The target is the rod shape-determining protein MreC from Muribaculaceae, possibly a single domain of it.

Target sequence: LTRYQFLIAHVINNSINHSHNYITIEKGRLDGVHPEMGVIDQNGIVGIVNVVGDHTARLISVLNPYLRLSCKVKGEDQVGSLVWDGRDPGEAILEELPKHAKFVKGDTIVTSGYSSVFPEGVPVGTILSGSRDREDNFYTLRIKLFTDFSTLSTVRVIRDKMKDELKTVEKELEIKNVN

Starting binder: MSEKERQQFIEDIKDLVEELLEAMEQDDLEEIELASADIKFVLRAFKRRVKRDRGEDPKEDLF

The two are predicted to dock like this:
Amino acid sequence: LTRYQFLIAHVINNSINHSHNYITIEKGRLDGVHPEMGVIDQNGIVGIVNVVGDHTARLISVLNPYLRLSCKVKGEDQVGSLVWDGRDPGEAILEELPKHAKFVKGDTIVTSGYSSVFPEGVPVGTILSGSRDREDNFYTLRIKLFTDFSTLSTVRVIRDKMKDELKTVEKELEIKNVN
Amino acid sequence: MSEKERQQFIEDIKDLVEELLEAMEQDDLEEIELASADIKFVLRAFKRRVKRDRGEDPKEDLF
Repeated sequence: LTRYQFLIAHVINNSINHSHNYITIEKGRLDGVHPEMGVIDQNGIVGIVNVVGDHTARLISVLNPYLRLSCKVKGEDQVGSLVWDGRDPGEAILEELPKHAKFVKGDTIVTSGYSSVFPEGVPVGTILSGSRDREDNFYTLRIKLFTDFSTLSTVRVIRDKMKDELKTVEKELEIKNVN
Repeated sequence: MSEKERQQFIEDIKDLVEELLEAMEQDDLEEIELASADIKFVLRAFKRRVKRDRGEDPKEDLF
């Protein structure tokens, strides 16, 4: 009755002090891990699966400035882009939030469900402050992340059963075309 | 994009290409895979920035 399954994995390497941070976990292809799976811990978002070995996988951390995640204010529909600015491992920036979005300091930011990486509503953090870009109609918000990257030890890899079913159908179509 | 942003992308790619070339000299297939994946990831971010500058809505490029 559930679309999502969670695979528990131990973190075997984690960085927070580089310009681009990665996380290594002790689960891989033979455990059902595939690229572009979302990863969370008990507090919130962690990263996405990038490179997968037989028994290990490397994640792109939320603490990588090139990773942009689709997020929104909880209870609202407007989507922004969450990105780490390379500074505080406890904070991130929600950019490109349309100016008609409604929020107050302390509101919860969650994943939007817009992509197939994270379900809607995975906790991200709380709004610390906001500013308006003078030349466009977007807000930029500073976010206090729920996830404590300095103490990561156990994470959960999100398996989306619907996404897996679609990939199986596409693979079968490719096999038929080889005939 | 600003000149500073462009230069940051270029420097990151240069560093990754150096890593790739070193891995190739050592026949280190694991490091080749990692460097290749990192290059693709940085290029995805670069393409998103270019599309945004052109006024395109690159929401499909978000995770």

All structures and effects on binding described here are computed, and none has been tested by experiment.

## Step 1: Helix 2 and the terminal loop

A37H/V42F/L62E in the binder is expected to lower affinity for the target sharply. In the starting design, A37 grazes target N50, V51 and R58, V42 rests on target Y66, and loop residue L62 lies against target R68, S70 and S81. The variant has no reliable modeled placement, so the contacts cannot show which change is responsible.

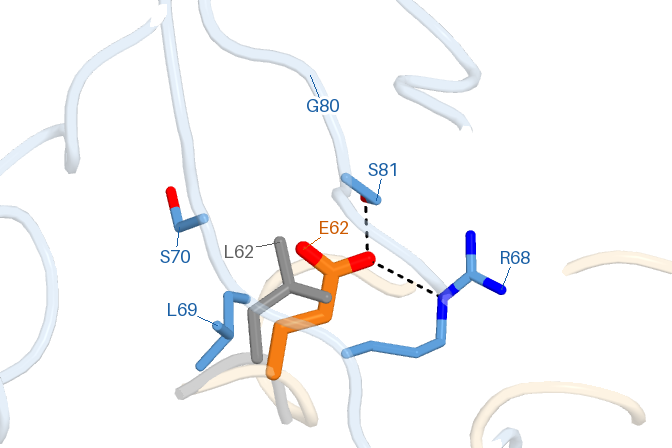
L62E beside target R68, S70 and S81, with the old side chain gray, the new one orange and target residues blue. Throughout, dashed lines are the polar contacts of just the one model drawn; the text counts only contacts that most of the models share.

## Step 2: A ring and a charge reversal

With E33A/V42Y/R44E, the binder is predicted to bind much less avidly. Binder Y42 keeps the contact with target Y66 and reaches H20 and N64, while A33 gives up a faint touch on V51. Reversing the charge at 44 removes a salt bridge to target E36, and binder F63 loses its backbone hydrogen bond to target S115. These losses may outweigh the ring's additions.

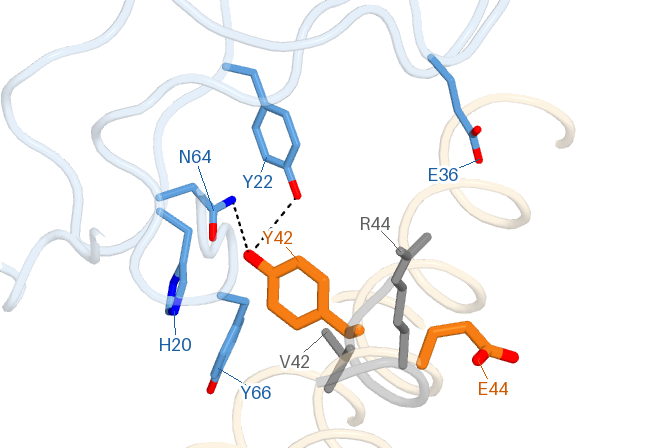
V42Y and R44E with target H20, E36, N64 and Y66.

## Step 3: Charges along helix 2

As a variant of the starting design, E33V/A37D/R52K is a far weaker predicted binder. The contacts explain little: binder V33 still brushes target V51, and K52 preserves the salt bridge to target E96. Binder D37 now presses against V51, and placing a carboxylate on that nonpolar side chain may be costly.

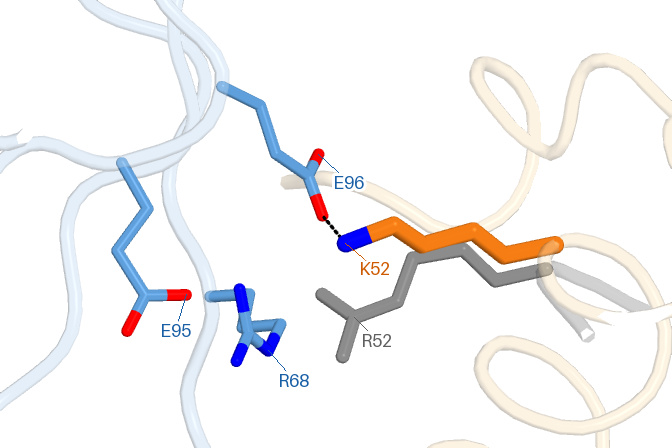
R52K near target R68, E95 and E96.

## Step 4: An isoleucine and two tyrosines

If V42I/R48Y/F63Y is applied to the binder, predicted binding goes up. Binder R48 paired with target E96 but also sat close to the positive R68. Y48 gives up the salt bridge and keeps the R68 contact, plausibly relieving repulsion. Binder I42 stays on target Y66, and F41 gains contact with N64. Like the phenylalanine before it, binder Y63 nestles among target E36, I48, L67 and V117, with backbone hydrogen bonds to R68 and S115. All three changes carry forward in the best design so far.

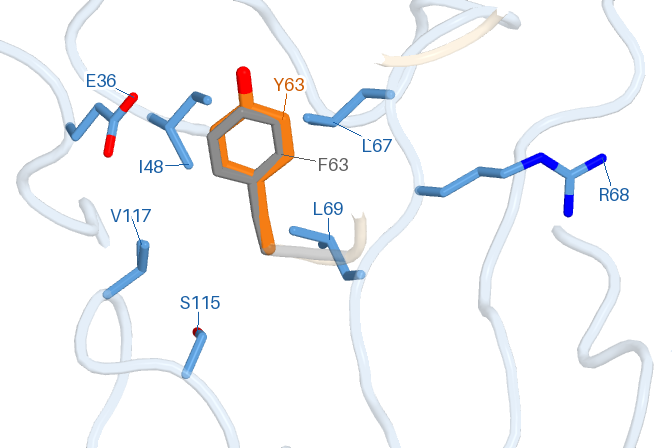
F63Y among target E36, I48, L67, R68 and V117.

## Step 5: Trading polar groups

D12T/I42F/Y48L/R52Y is expected to lower affinity greatly. In helix 1, binder D12 both touches and hydrogen-bonds to target Y66, whereas T12 hardly reaches it. Binder Y52 cannot make the arginine's salt bridges to target E95 and E96. F42 and L48 retain their target partners, Y66 and R68, so the lost polar pairings are a likely cause.

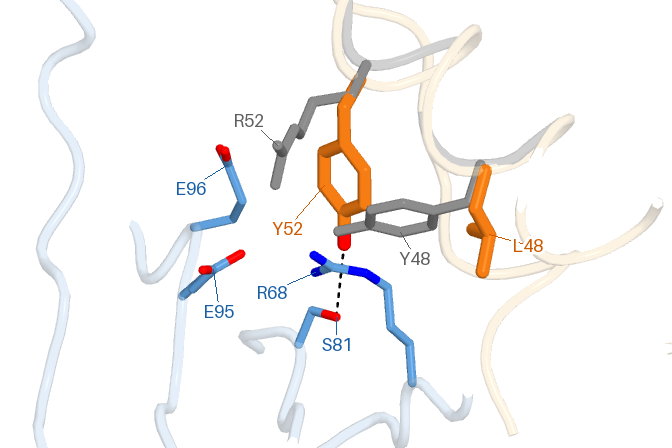
R52Y and Y48L near target R68, E95 and E96.

## Step 6: The middle of helix 2

With D38N/F41L/I42F, the model has the binder holding the target much less avidly. Neutral N38 forfeits the aspartate's salt bridge to target R58 and only skims N50. Binder L41 keeps target I60 and Y66 but leaves N64 and L67, while F42 stays on Y66. The bridge from binder R44 to target E36 also disappears, so the damage may extend beyond the changed positions.

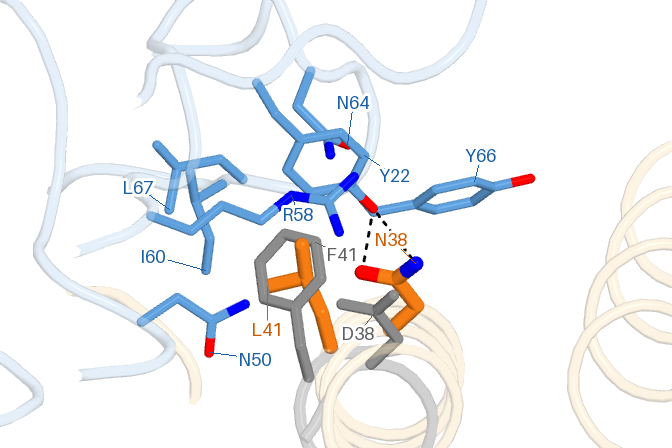
F41L and D38N with target N50, R58, I60, N64, Y66 and L67.

## Step 7: Changes on both helices

Compared with the best design so far, D12W/L34I/I42V/Y48E is a much weaker binder in the prediction. Binder W12 touches target H20 and Y66 but lacks the hydrogen bond to Y66, and the shorter V42 no longer holds that ring. Binder I34 keeps target V51 but loses R58. A new salt bridge from binder E48 to target R68 apparently cannot compensate.

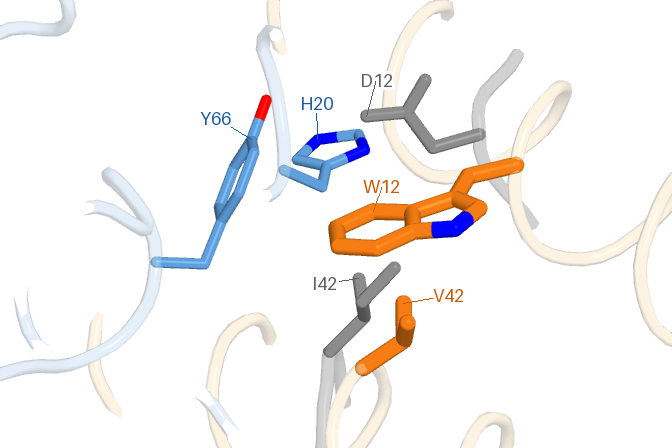
D12W and I42V beside target H20 and Y66.

## Step 8: Moving the aromatic rings

If Y48R/K59F/Y63N is applied, computed binding falls steeply. Binder N63 preserves the backbone hydrogen bonds but loses target E36 and V117, suggesting that the site wants a larger side chain. The restored binder R48 makes only glancing contact with target Y66 and R68. Binder F59 adds target G80 to the lysine's partners, V79 and Y114, without rescuing the design.

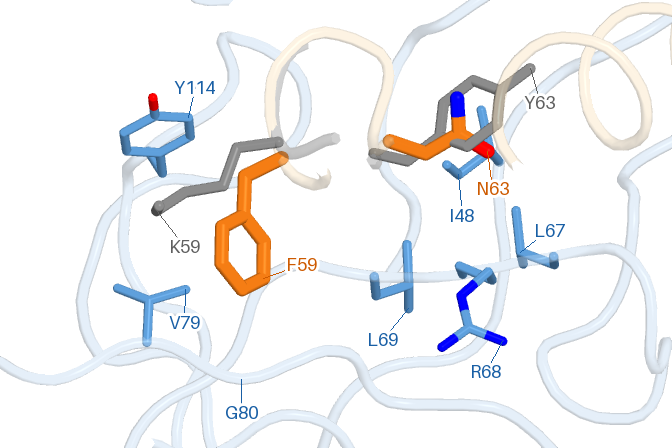
Y63N and K59F with target I48, L67, V79, G80 and Y114.

## Step 9: The same loop pair with leucine 42

I42L/K59F/Y63N is expected to reduce affinity severely. Binder L42 still meets target Y66, and F59 touches only Y114. Binder N63 adds a hydrogen bond to the backbone of target R68 but abandons E36, I48 and V117. Since binder Y48 is retained this time, suspicion falls on the shared loop changes, though neither is tested alone.

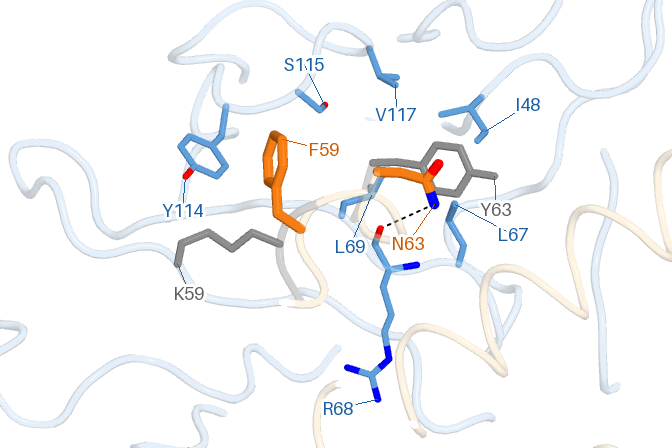
Y63N and K59F near target I48, L67, R68, Y114 and V117.

## Step 10: Positions 45, 48 and 63

With A45F/Y48L/Y63F, the binder is likely, by prediction, to bind far less avidly. Binder F45 extends from target Y66 to R68, which L48 also touches, and may crowd a space that alanine fits. Binder F63 keeps the tyrosine's side-chain contacts, but its backbone bonds to target S70 in place of S115. Binder R52 loses its bridge to target E95.

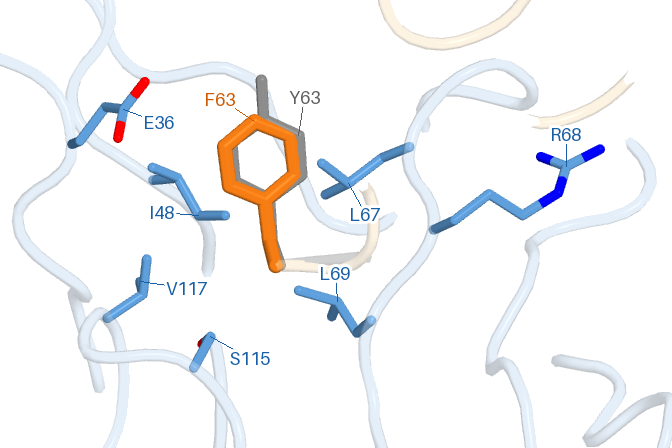
Y63F among target E36, I48, L67, S115 and V117.

## Step 11: Reshaping positions 41 and 42

Set against the best design so far, F41I/I42W/Y63F is a far weaker predicted binder. Binder I41 retains target I60 and Y66 but loses N64 and L67, and W42 finds no partner beyond Y66. Binder F63 again trades target S115 for S70. The contacts single out no cause, although a branched isoleucine beside a bulky tryptophan may fit poorly.

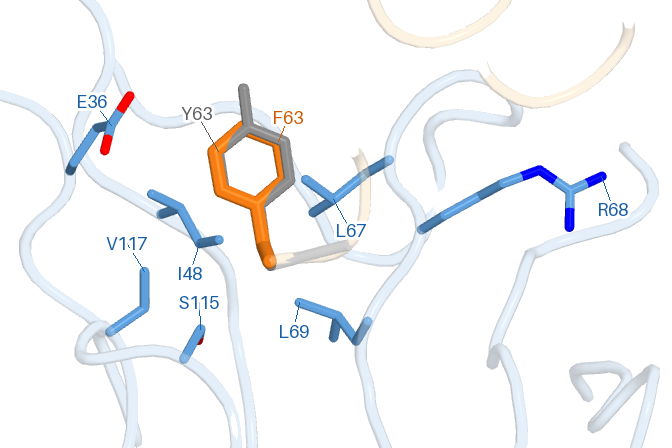
Y63F with target L67, R68, S115 and V117.

## Step 12: The ends of the helical contact

If F9H/L34Y/R49L/R52K is applied, binding is predicted to rise. Binder H9 stays on target Y66, Y34 keeps V51 and R58, and binder Q8 gains a backbone hydrogen bond to Y66. Binder K52 keeps its bridge to target E96 but not E95. L49 brushes target R68, and removing a positive charge nearby may help. R52K also appeared in step 3, so its company seems to matter. All four changes join the best design so far.

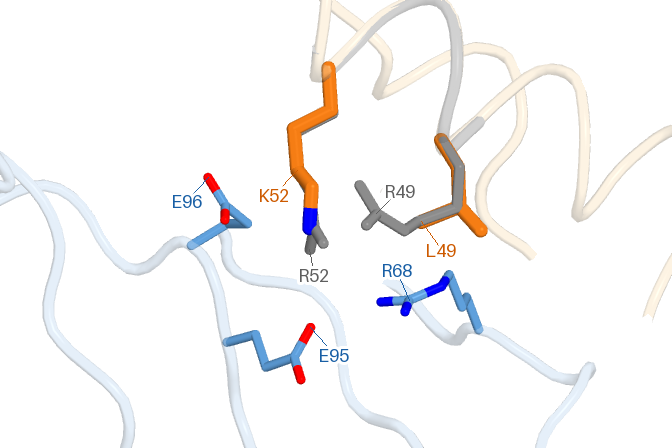
R52K and R49L near target R68, E95 and E96.

## Step 13: From position 38 to the loop

D38Q/A45K/Y48A/K59I is expected to cut affinity heavily. The model cannot place this variant with confidence, so any explanation rests on the old contacts. The changes remove the acid paired with target R58, put a long charged side chain by Y66, strip the ring from R68, and shorten the residue beside V79 and Y114.

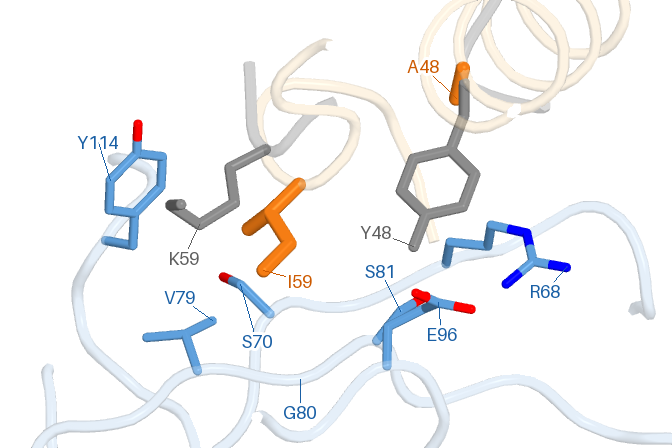
K59I and Y48A, laid onto the earlier design's pose, near target R68, V79 and Y114.

## Step 14: A proline in helix 2

With A37E/K52P/K59Y, the binder is predicted to bind much less avidly. Again no dependable pose emerges. Proline cannot replace binder K52's salt bridge to target E96 and may distort the helix. E37 brings an acid toward target V51, while Y59 replaces the lysine beside V79 and Y114.

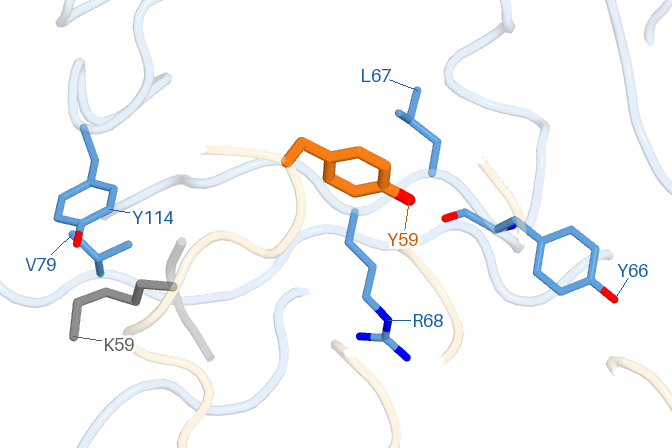
K59Y, laid onto the earlier design's pose, near target V79 and Y114.

## Step 15: Adding polar side chains

As a variant of the best design so far, Q8S/H9S/F41Y/Y48H is a weaker predicted binder. Binder Y41 hydrogen-bonds to target Y22 and N64 but leaves L67, and H48 keeps R68 while bonding to E96. The two serines, however, scarcely reach target Y66, and the backbone bond from position 8 is gone. Uncovering that ring may cost more than the new bonds return.

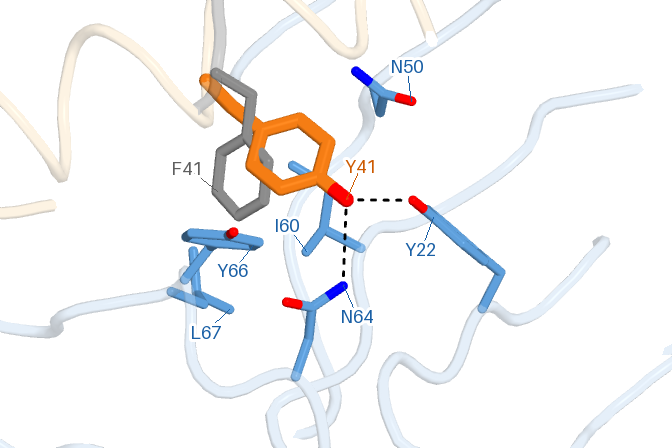
F41Y with target Y22, I60, N64, Y66 and L67.

## Step 16: An aspartate in the loop

If A37Y/Y48Q/L62D is applied, predicted binding drops a long way. Yet binder D62 forms a salt bridge with target R68 and a hydrogen bond with S81, Y37 reaches P35 and V51, and Q48 keeps R68. Binder K59 shifts off target Y114 toward V79, G80 and E96. The new polar bonds may not repay the loss of leucine's nonpolar surface and the water stripped from aspartate.

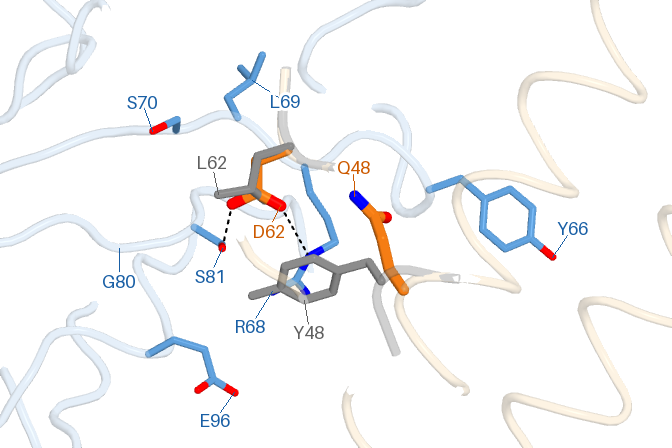
L62D and Y48Q beside target R68, S70, S81 and E96.

## Step 17: Redistributing aspartates

D12N/D38L/I42L/L62D is expected to lower affinity drastically. The variant's placement is too uncertain to read contacts from. It removes the acids facing target Y66 and R58, reshapes position 42 and again makes position 62 acidic, so several causes are possible.

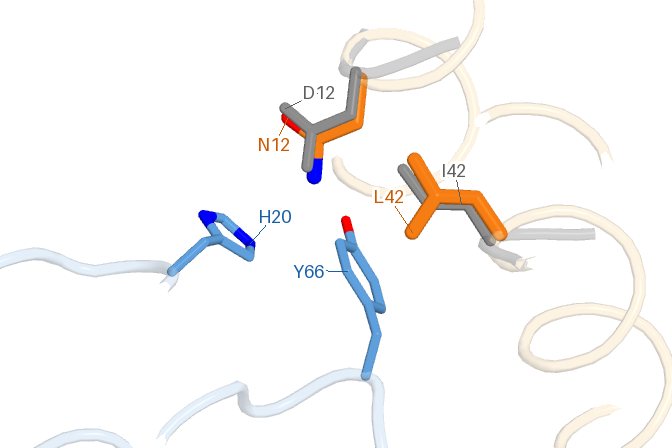
D12N and I42L, laid onto the earlier design's pose, near target H20 and Y66.

## Step 18: Position 41 and the loop

With F41L/K59R/D61L, the binder is predicted to bind more avidly. Binder L41 keeps target I60 and Y66 while losing N64 and L67, R59 keeps Y114 but not V79, and position 61 has no stable target contact before or after. The gains lie elsewhere: binder D38 hydrogen-bonds to target Y22, and Y48 touches and hydrogen-bonds to E96. The smaller leucine may let helix 2 settle differently. It also appeared in step 6, but there without D38 and I42. All three changes are kept.

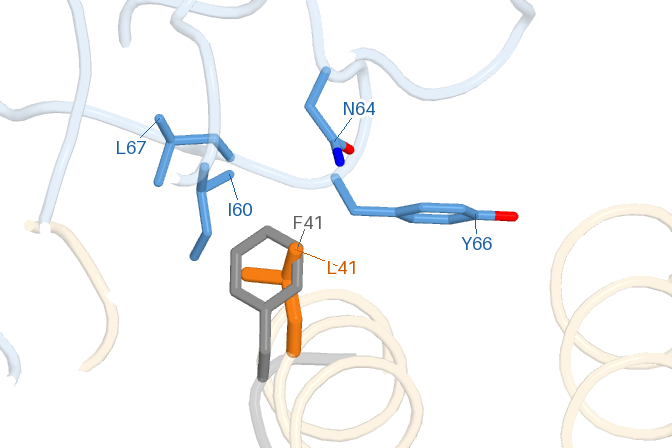
F41L with target I60, N64, Y66 and L67.

## What the target favors

The best design overall combines steps 4, 12 and 18. Its interface is modeled with confidence, and it is predicted to bind far better than the starting design.

Final binder: MSEKERQQHIEDIKDLVEELLEAMEQDDLEEIEYASADIKLILRAFKYLVKKDRGEDPRELLY

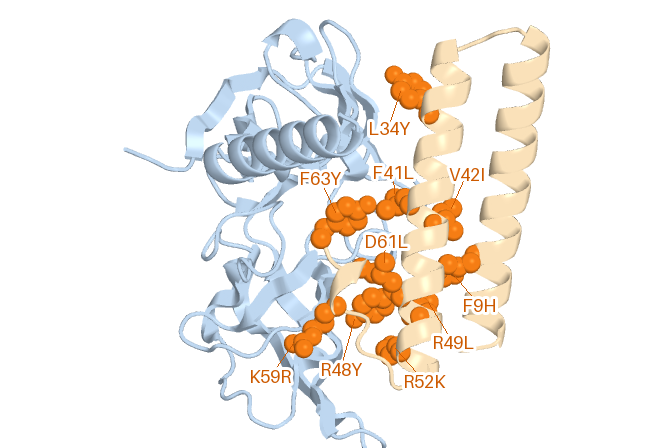
The final complex, with the target pale blue, the binder pale orange and side chains that differ from the start as orange spheres.

Because the changes came in groups, preferences at single positions are inferences. The predictions favor surrounding target Y66 with binder H9, D12, L41, I42 and A45: a ring, a hydrogen-bonding acid and compact nonpolar side chains. Binder Y34 covers target V51 and R58. Charges pair along helix 2, with binder D38 facing target R58, R44 facing E36, and lysine or arginine at 52 facing E96. Tyrosine at binder 48 spans target R68 and E96 without adding positive charge.

In the loop, the predictions favor arginine or lysine at 59 beside target Y114, and leucine at 62 against R68, S70 and S81. Position 63 calls for an aromatic ring, tyrosine in the best design, among target E36, I48, L67 and V117, with its backbone bonded to R68 and S115.

The same predictions argue against enlarging binder A37 or A45, putting a ring at 42, replacing D12 or D38, making 44 or 62 acidic, and shrinking 63. Added hydrogen bonds and salt bridges repeatedly fail to rescue designs that give up these features.